A Helical Minibinder Against POP5

A phenylalanine on a helix of POP5 stood amid a patch of greasy side chains, with charged and polar groups around the rim. This was the site on our target, the ribonuclease P/MRP protein subunit POP5 from Aphidomorpha, for a minibinder of 82 residues. All structures and effects here came from a prediction model, and real binding may differ.

The target sequence was: MVRFKNRYMVVQLKNLEDSDLDFKISDRELQSTVLNMVKTLHGDFGVGAIRTCFKVRYCNPATKIIIFKTRHGPHIFLSSVLPFIIKLQEKQIQLSTIYTGASMFQCFKFIQIYQKNLVRKLSSTINVTTREKLLNISDIFKFNKF

The starting binder was: GFDDIMKRLKKLLEKVSKYSDNEELKEIKKQAEQYLELMKELANSSSLSKAERKVLLITFELFILFVKMIIEKIDDDDDDDQ

This is the structural model for those sequences.
Amino acid sequence: MVRFKNRYMVVQLKNLEDSDLDFKISDRELQSTVLNMVKTLHGDFGVGAIRTCFKVRYCNPATKIIIFKTRHGPHIFLSSVLPFIIKLQEKQIQLSTIYTGASMFQCFKFIQIYQKNLVRKLSSTINVTTREKLLNISDIFKFNKF
Amino acid sequence: GFDDIMKRLKKLLEKVSKYSDNEELKEIKKQAEQYLELMKELANSSSLSKAERKVLLITFELFILFVKMIIEKIDDDDDDDQ
Repeated sequence: MVRFKNRYMVVQLKNLEDSDLDFKISDRELQSTVLNMVKTLHGDFGVGAIRTCFKVRYCNPATKIIIFKTRHGPHIFLSSVLPFIIKLQEKQIQLSTIYTGASMFQCFKFIQIYQKNLVRKLSSTINVTTREKLLNISDIFKFNKF
Repeated sequence: GFDDIMKRLKKLLEKVSKYSDNEELKEIKKQAEQYLELMKELANSSSLSKAERKVLLITFELFILFVKMIIEKIDDDDDDDQ
């Protein structure tokens, strides 16, 4: 039996209005928004190609990170529509793909590096003791054979 | 806030306890209890800036994601081995 090649996309959510993005969006709302845009740009063919393999695996407004799952091949329908999704819940937003990987664990490894870089960039606003604790916590996330 | 994250992590750890024979989850549970104690310590600290608080909240949200991913992998491995 042949296993399908999955593609996971780490997507950064930005508020273009430069205010705190304080809304709650469900995985269902986000999925519907994406599928509607796929239909608009690629028609029923695009929706048919992606619907059964497309899933929101993670969406957290607090982290501003979204992870979409799809298959290799159909993922092009997902990546092509994200730039056209410019509004969620009446707020102007931007969706930017910052990583594409084969597994959730590859995505998590990327996100860990991203978080460490953020902590280092904020070093002037974070005291040394707290920064070292945060970096040590990030290193501890390396549990096993991923 | 920290209170919300601590509640969600505690609830997740109760779910992890149902996999008592899984060695990987035993290790994760030990580490999660250490992180929970660290969260309690930091939440009680009056010296945290707003920037520090945001970075800590993000870090702990990512740990919750990691635990969920490990649980899913164990469940998926049972299904994928048909």

That phenylalanine was the target's F108, and the binder's third helix lay across it, touching it with L65, F66 and M69. The binder's second helix ran alongside, near the target's I137. Each candidate introduced mutations into the best binder so far, which we will call the template.

For L56F with L65I, the first candidate, predicted binding was much lower. In the template, L56 had grazed the target's L134, while L65 had rested against its Y58 and F108. The model could not place the mutant with confidence, so there were no new contacts to interpret.

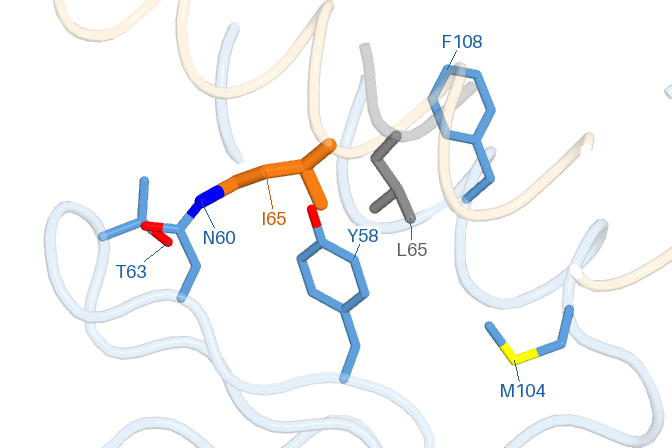
L65I near the target's Y58, M104 and F108, with the old side chain gray, the new one orange and target residues blue. Only one of the repeated predictions is pictured each time, with dashes for its possible hydrogen bonds; some don't hold up in repeat predictions, and the text doesn't count them.

E61A with F63I appeared strongly detrimental to predicted binding. E61 had hydrogen-bonded to the target's N60, and F63 had leaned on its F141. Alanine cannot make that bond and isoleucine has no ring, so either change could have mattered, but no reliable pose emerged to tell us.

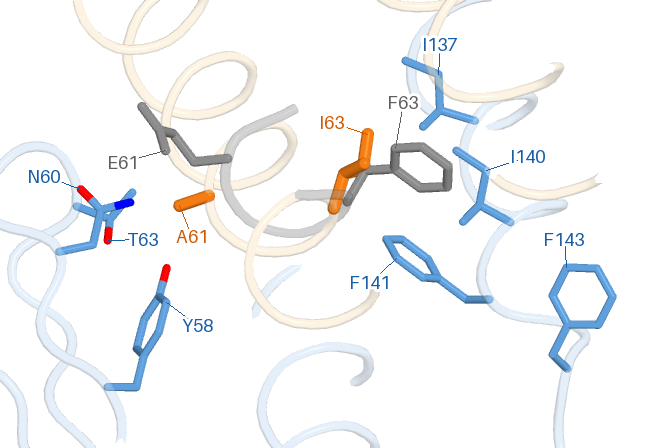
E61A and F63I with the target's N60, T63 and F141.

When we put F60Y and L62I into the binder, predicted affinity fell sharply. Neither side chain at 60 held a lasting contact. I62 kept the leucine's target partners, I111 and Q115, and added F108 and Q112, but the binder shifted and its E52 lost a hydrogen bond to the target's N127. Touching more residues did not ensure a better fit.

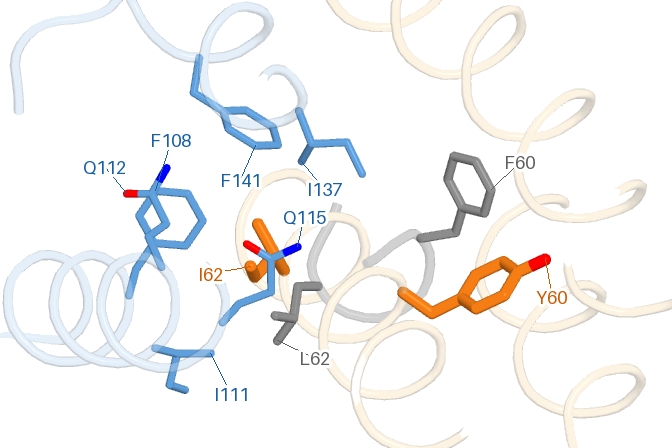
L62I and F60Y with the target's F108, I111, Q112 and Q115.

According to the prediction, the variant with E24P and E52R bound worse than the template. Proline settled against the target's F146, which the glutamate had only brushed. E52 had nestled against the target's I126 and T130 and hydrogen-bonded to N127; in a shifted pose, arginine bonded to the backbone of T125 instead. That loop may suit a shorter, hydrogen-bond-accepting side chain.

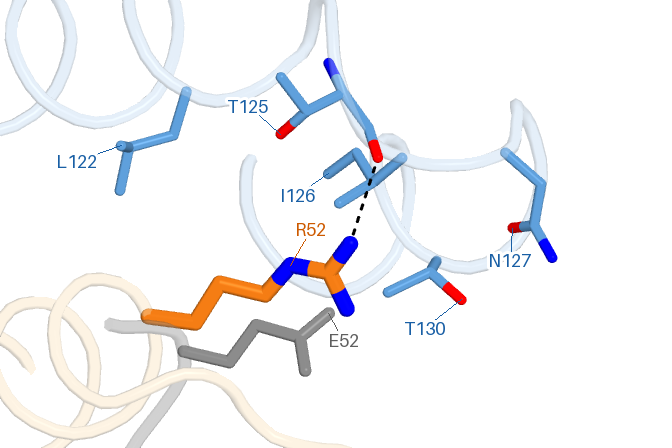
E52R with the target's T125, I126, N127 and T130.

The sequence containing E72K and K73N was predicted to bind more loosely. E72 had formed a salt bridge with the target's R57, and K73 had lain along its F105 and F146. Neither replacement kept a steady contact, and the binder moved. Lysine facing arginine, or asparagine's shorter reach, could explain it.

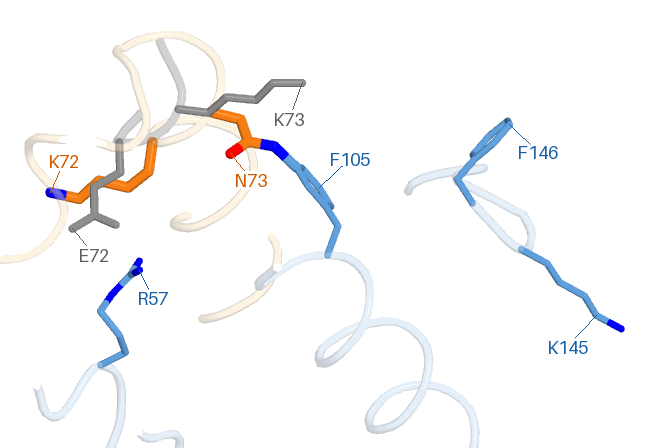
E72K and K73N with the target's R57, F105 and F146.

For L62F with D76E, predicted binding was higher. The ring at 62 kept the target's I111 and Q115 and extended to its T63, I65, F108 and Y114, while position 76 stayed clear of the target before and after. Fuller packing of this hollow was the likely reason, although E52 lost a bond to the target's N127. Both mutations were carried into the new template.

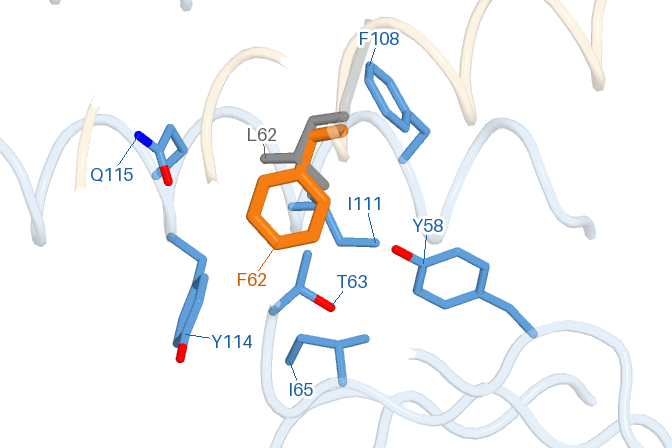
L62F with the target's T63, I65, F108, I111, Y114 and Q115.

Q31M with F66M appeared detrimental in the model. At 31, methionine reached the target's I140 and F143, where glutamine had hardly touched. At 66, it kept the target's F143 but exchanged F108 and I140 for F141. A flexible chain may be a poor substitute for a ring among these aromatics.

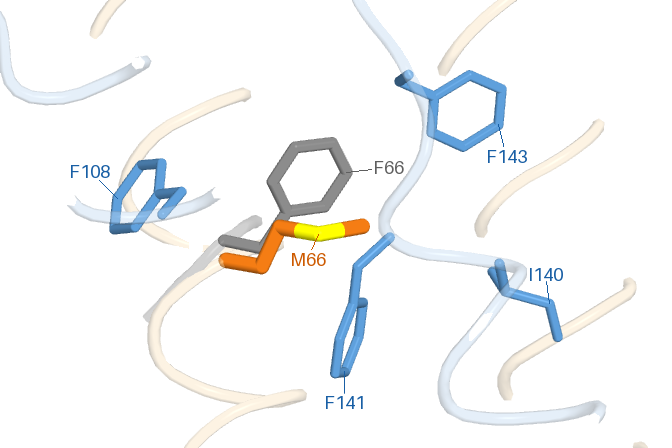
F66M with the target's F108, I140, F141 and F143.

With E61L and K73E in the binder, computed affinity fell steeply. Leucine still touched the target's T63 but could not hydrogen-bond to N60, and glutamate at 73 stayed against the target's F105. The missing bond was a plausible cause, though the charge reversal came with it.

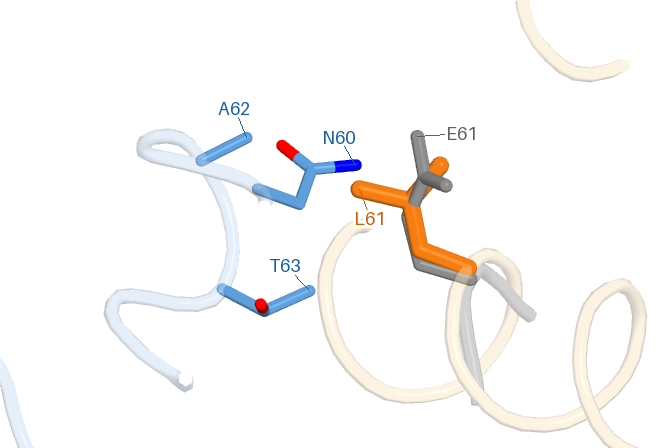
E61L with the target's N60, A62 and T63.

The model had the variant with Y35A and K73E binding worse than the template. Y35, on the second helix, had covered the target's I137, and alanine was too small to reach. E73 again remained on the target's F105. Uncovering a hydrophobic side chain probably contributed.

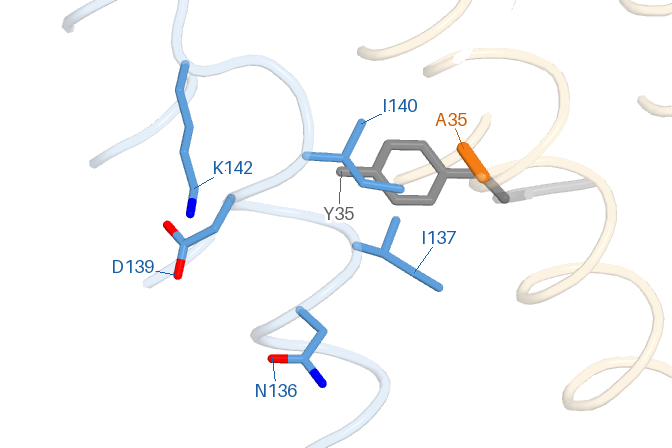
Y35A with the target's I137 and I140.

The sequence containing Q31S and K73E was expected to bind more loosely. Serine traded a faint touch on the target's F143 for a hydrogen bond to K142. This time E73 left the target's F105, as did the binder's M69, and the new bond apparently did not compensate.

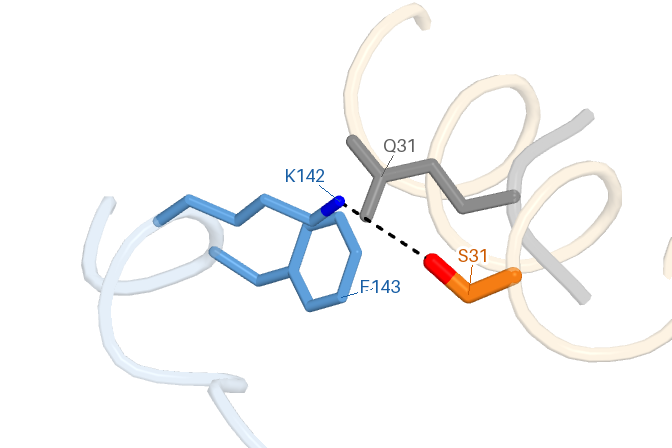
Q31S with the target's K142 and F143.

For L65V with F66M, modelled binding was far lower. Valine kept the target's F108 but lost Y58, while methionine kept F108 and swapped I140 and F143 for F105. Both side chains had shrunk at the heart of the site, which presumably left it less well filled.

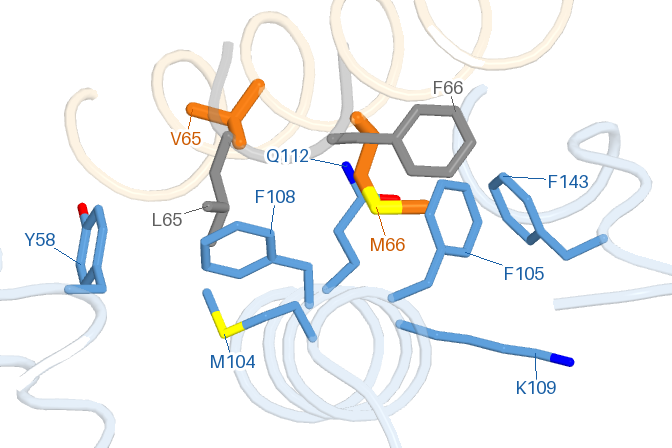
L65V and F66M with the target's Y58, F105, F108 and F143.

K54R with K73E appeared unfavorable for predicted binding. Arginine gave up the lysine's salt bridge to the target's D20 and lay against its K64, another positive residue. E73 left the target's F105 for a salt bridge with K145. Every candidate with K73E had now fallen short, though always with a second mutation to share the blame.

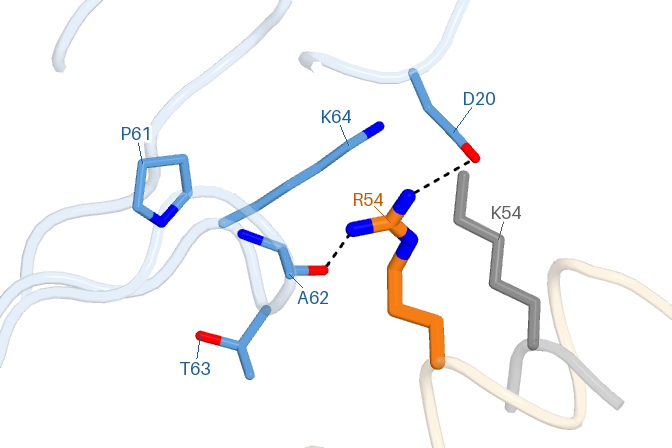
K54R with the target's D20, T63 and K64.

When I58Y and F60I went in, predicted affinity dropped a long way. I58 had sat against the target's T63, and F60 had lacked a stable partner. Tyrosine may have been too bulky, but the model settled on no trustworthy pose, so that remained a guess.

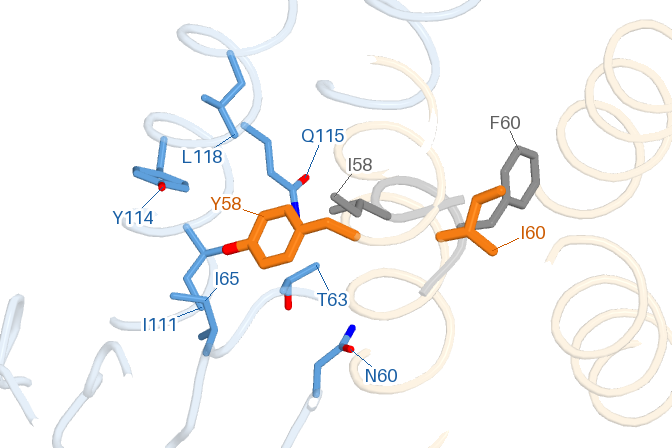
I58Y and F60I with the target's T63, I65 and Y114.

According to the prediction, the variant with Q31M and L56F bound better than the template. M31 rested on the target's I140. Where L56 had touched only the target's L134, the ring spread over T130, K133, L134 and I137, and nearby E52 hydrogen-bonded to N127 and T130. Both mutations plausibly covered more hydrophobic surface, and both joined the template. Each had earlier appeared in a losing pair, which suggests their partners, F66M and L65I, had been the trouble.

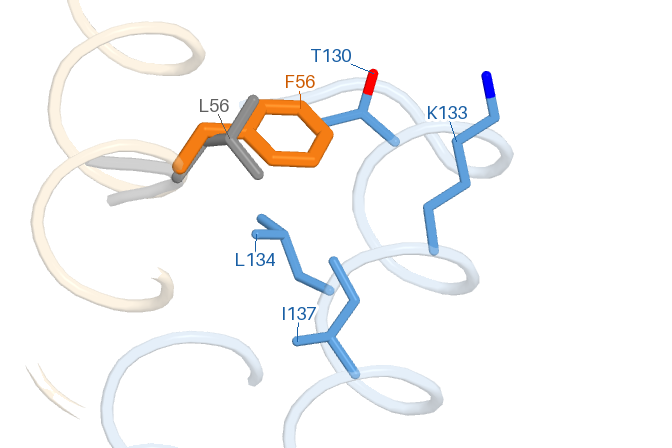
L56F with the target's T130, K133, L134 and I137.

The sequence containing I58L and F62Y was predicted to bind far more loosely. Leucine kept the target's T63, but tyrosine held only I111, losing T63, I65 and Q115. The binder's K54 also parted from the target's D20. The hollow around 62 may have had no place for a hydroxyl.

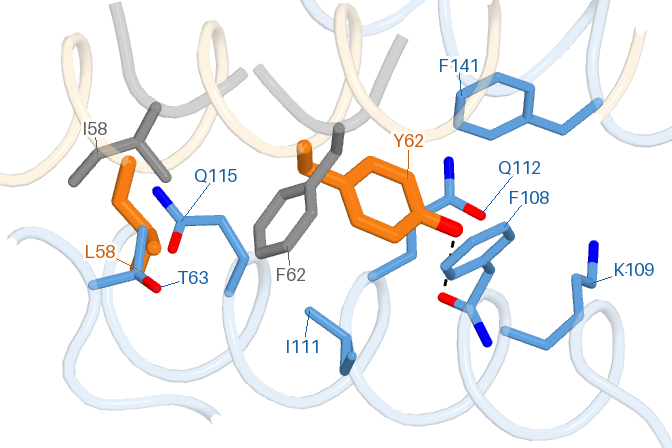
F62Y and I58L with the target's T63, I111 and Q115.

For L25M with L65I, predicted binding was much lower. Position 25 stayed away from the target, and isoleucine kept the leucine's target partners, Y58 and F108, so local contacts did not explain the drop. The whole binder shifted, however, and E52 lost hydrogen bonds to the target's N127 and T130.

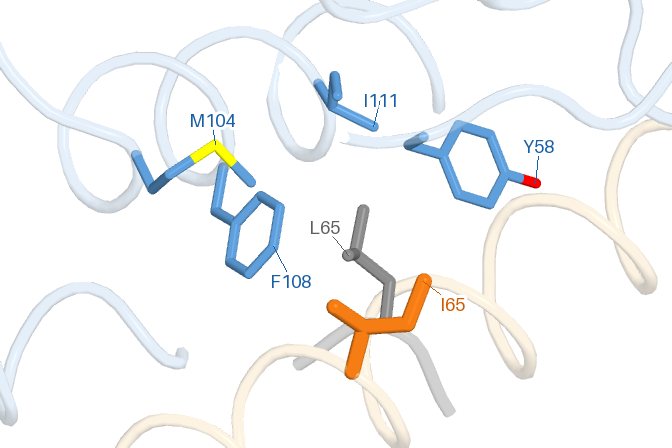
L65I with the target's Y58, M104 and F108.

T59V with L65I appeared very damaging to predicted binding. Valine lacked the hydroxyl that had bonded to the target's Q115, and it moved from I137 to L134. The isoleucine kept its partners, but the binder shifted again. Isoleucine and valine branch close to the backbone and sit less comfortably in helices than leucine, which might explain why every candidate altered at 65 fared so poorly.

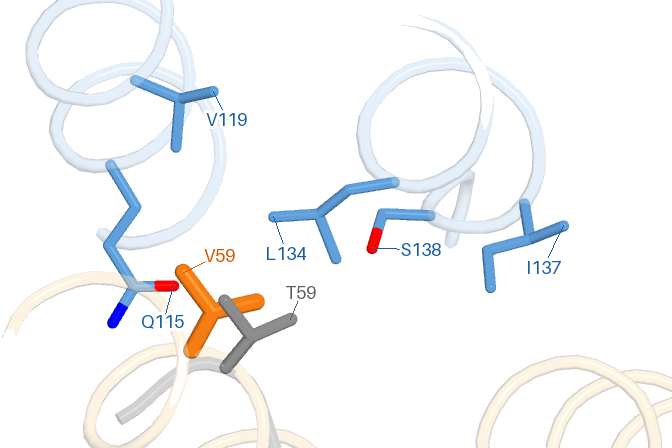
T59V with the target's Q115, L134 and I137.

With K54R and I70E in the binder, expected affinity fell sharply. Arginine again abandoned the target's D20, this time hydrogen-bonding to Y114 and the backbone of T63. I70 had packed against the target's F105 and F146, whereas glutamate held neither, and E52 lost its hydrogen bonds. A charge probably suited those rings poorly.

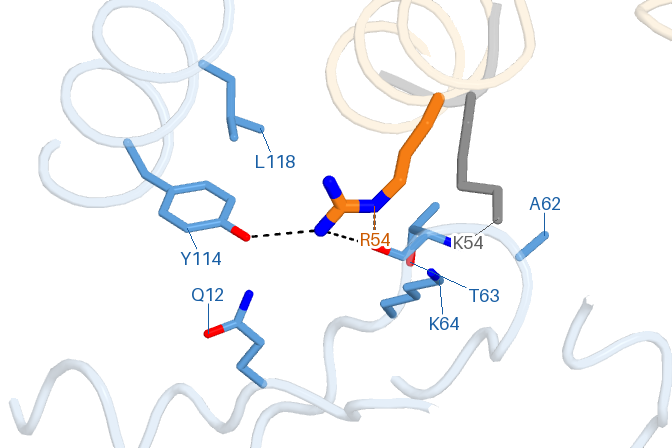
K54R with the target's T63, K64 and Y114, the old binder overlaid on the new pose.

The best design was therefore the template carrying Q31M, L56F, L62F and D76E. It had a confidently modelled interface and was predicted to bind far better than the starting binder.

Its sequence was: GFDDIMKRLKKLLEKVSKYSDNEELKEIKKMAEQYLELMKELANSSSLSKAERKVFLITFEFFILFVKMIIEKIDEDDDDDQ

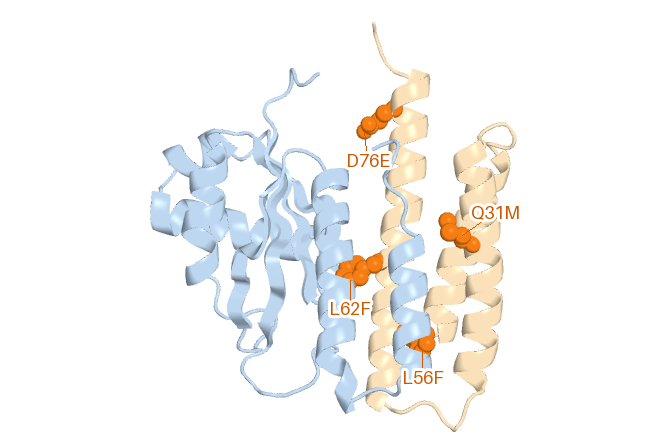
The final complex, with the target pale blue, the binder pale orange and side chains that differ from the start as orange spheres.

So what did this target want? Mutations always came in pairs, so the lessons are inferences, but the predictions favored a well-filled hydrophobic face on the binder's third helix. That meant phenylalanine at 56 over the target's L134 and I137, and at 62 beside its I111 and Q115. It also meant keeping F63, L65, F66, M69 and I70 against the target's aromatic cluster, I58 against its T63, and M31 and Y35 over its I140 and I137.

Around that face, the predictions favored polar partners: binder E52 for target N127 and T130, K54 for D20, T59 for Q115, E61 for N60 and E72 for R57, with lysine retained at 73. They argued against isoleucine or valine at 65, isoleucine or tyrosine at 62, methionine at 66, arginine at 54, glutamate at 70, and removing those polar partners.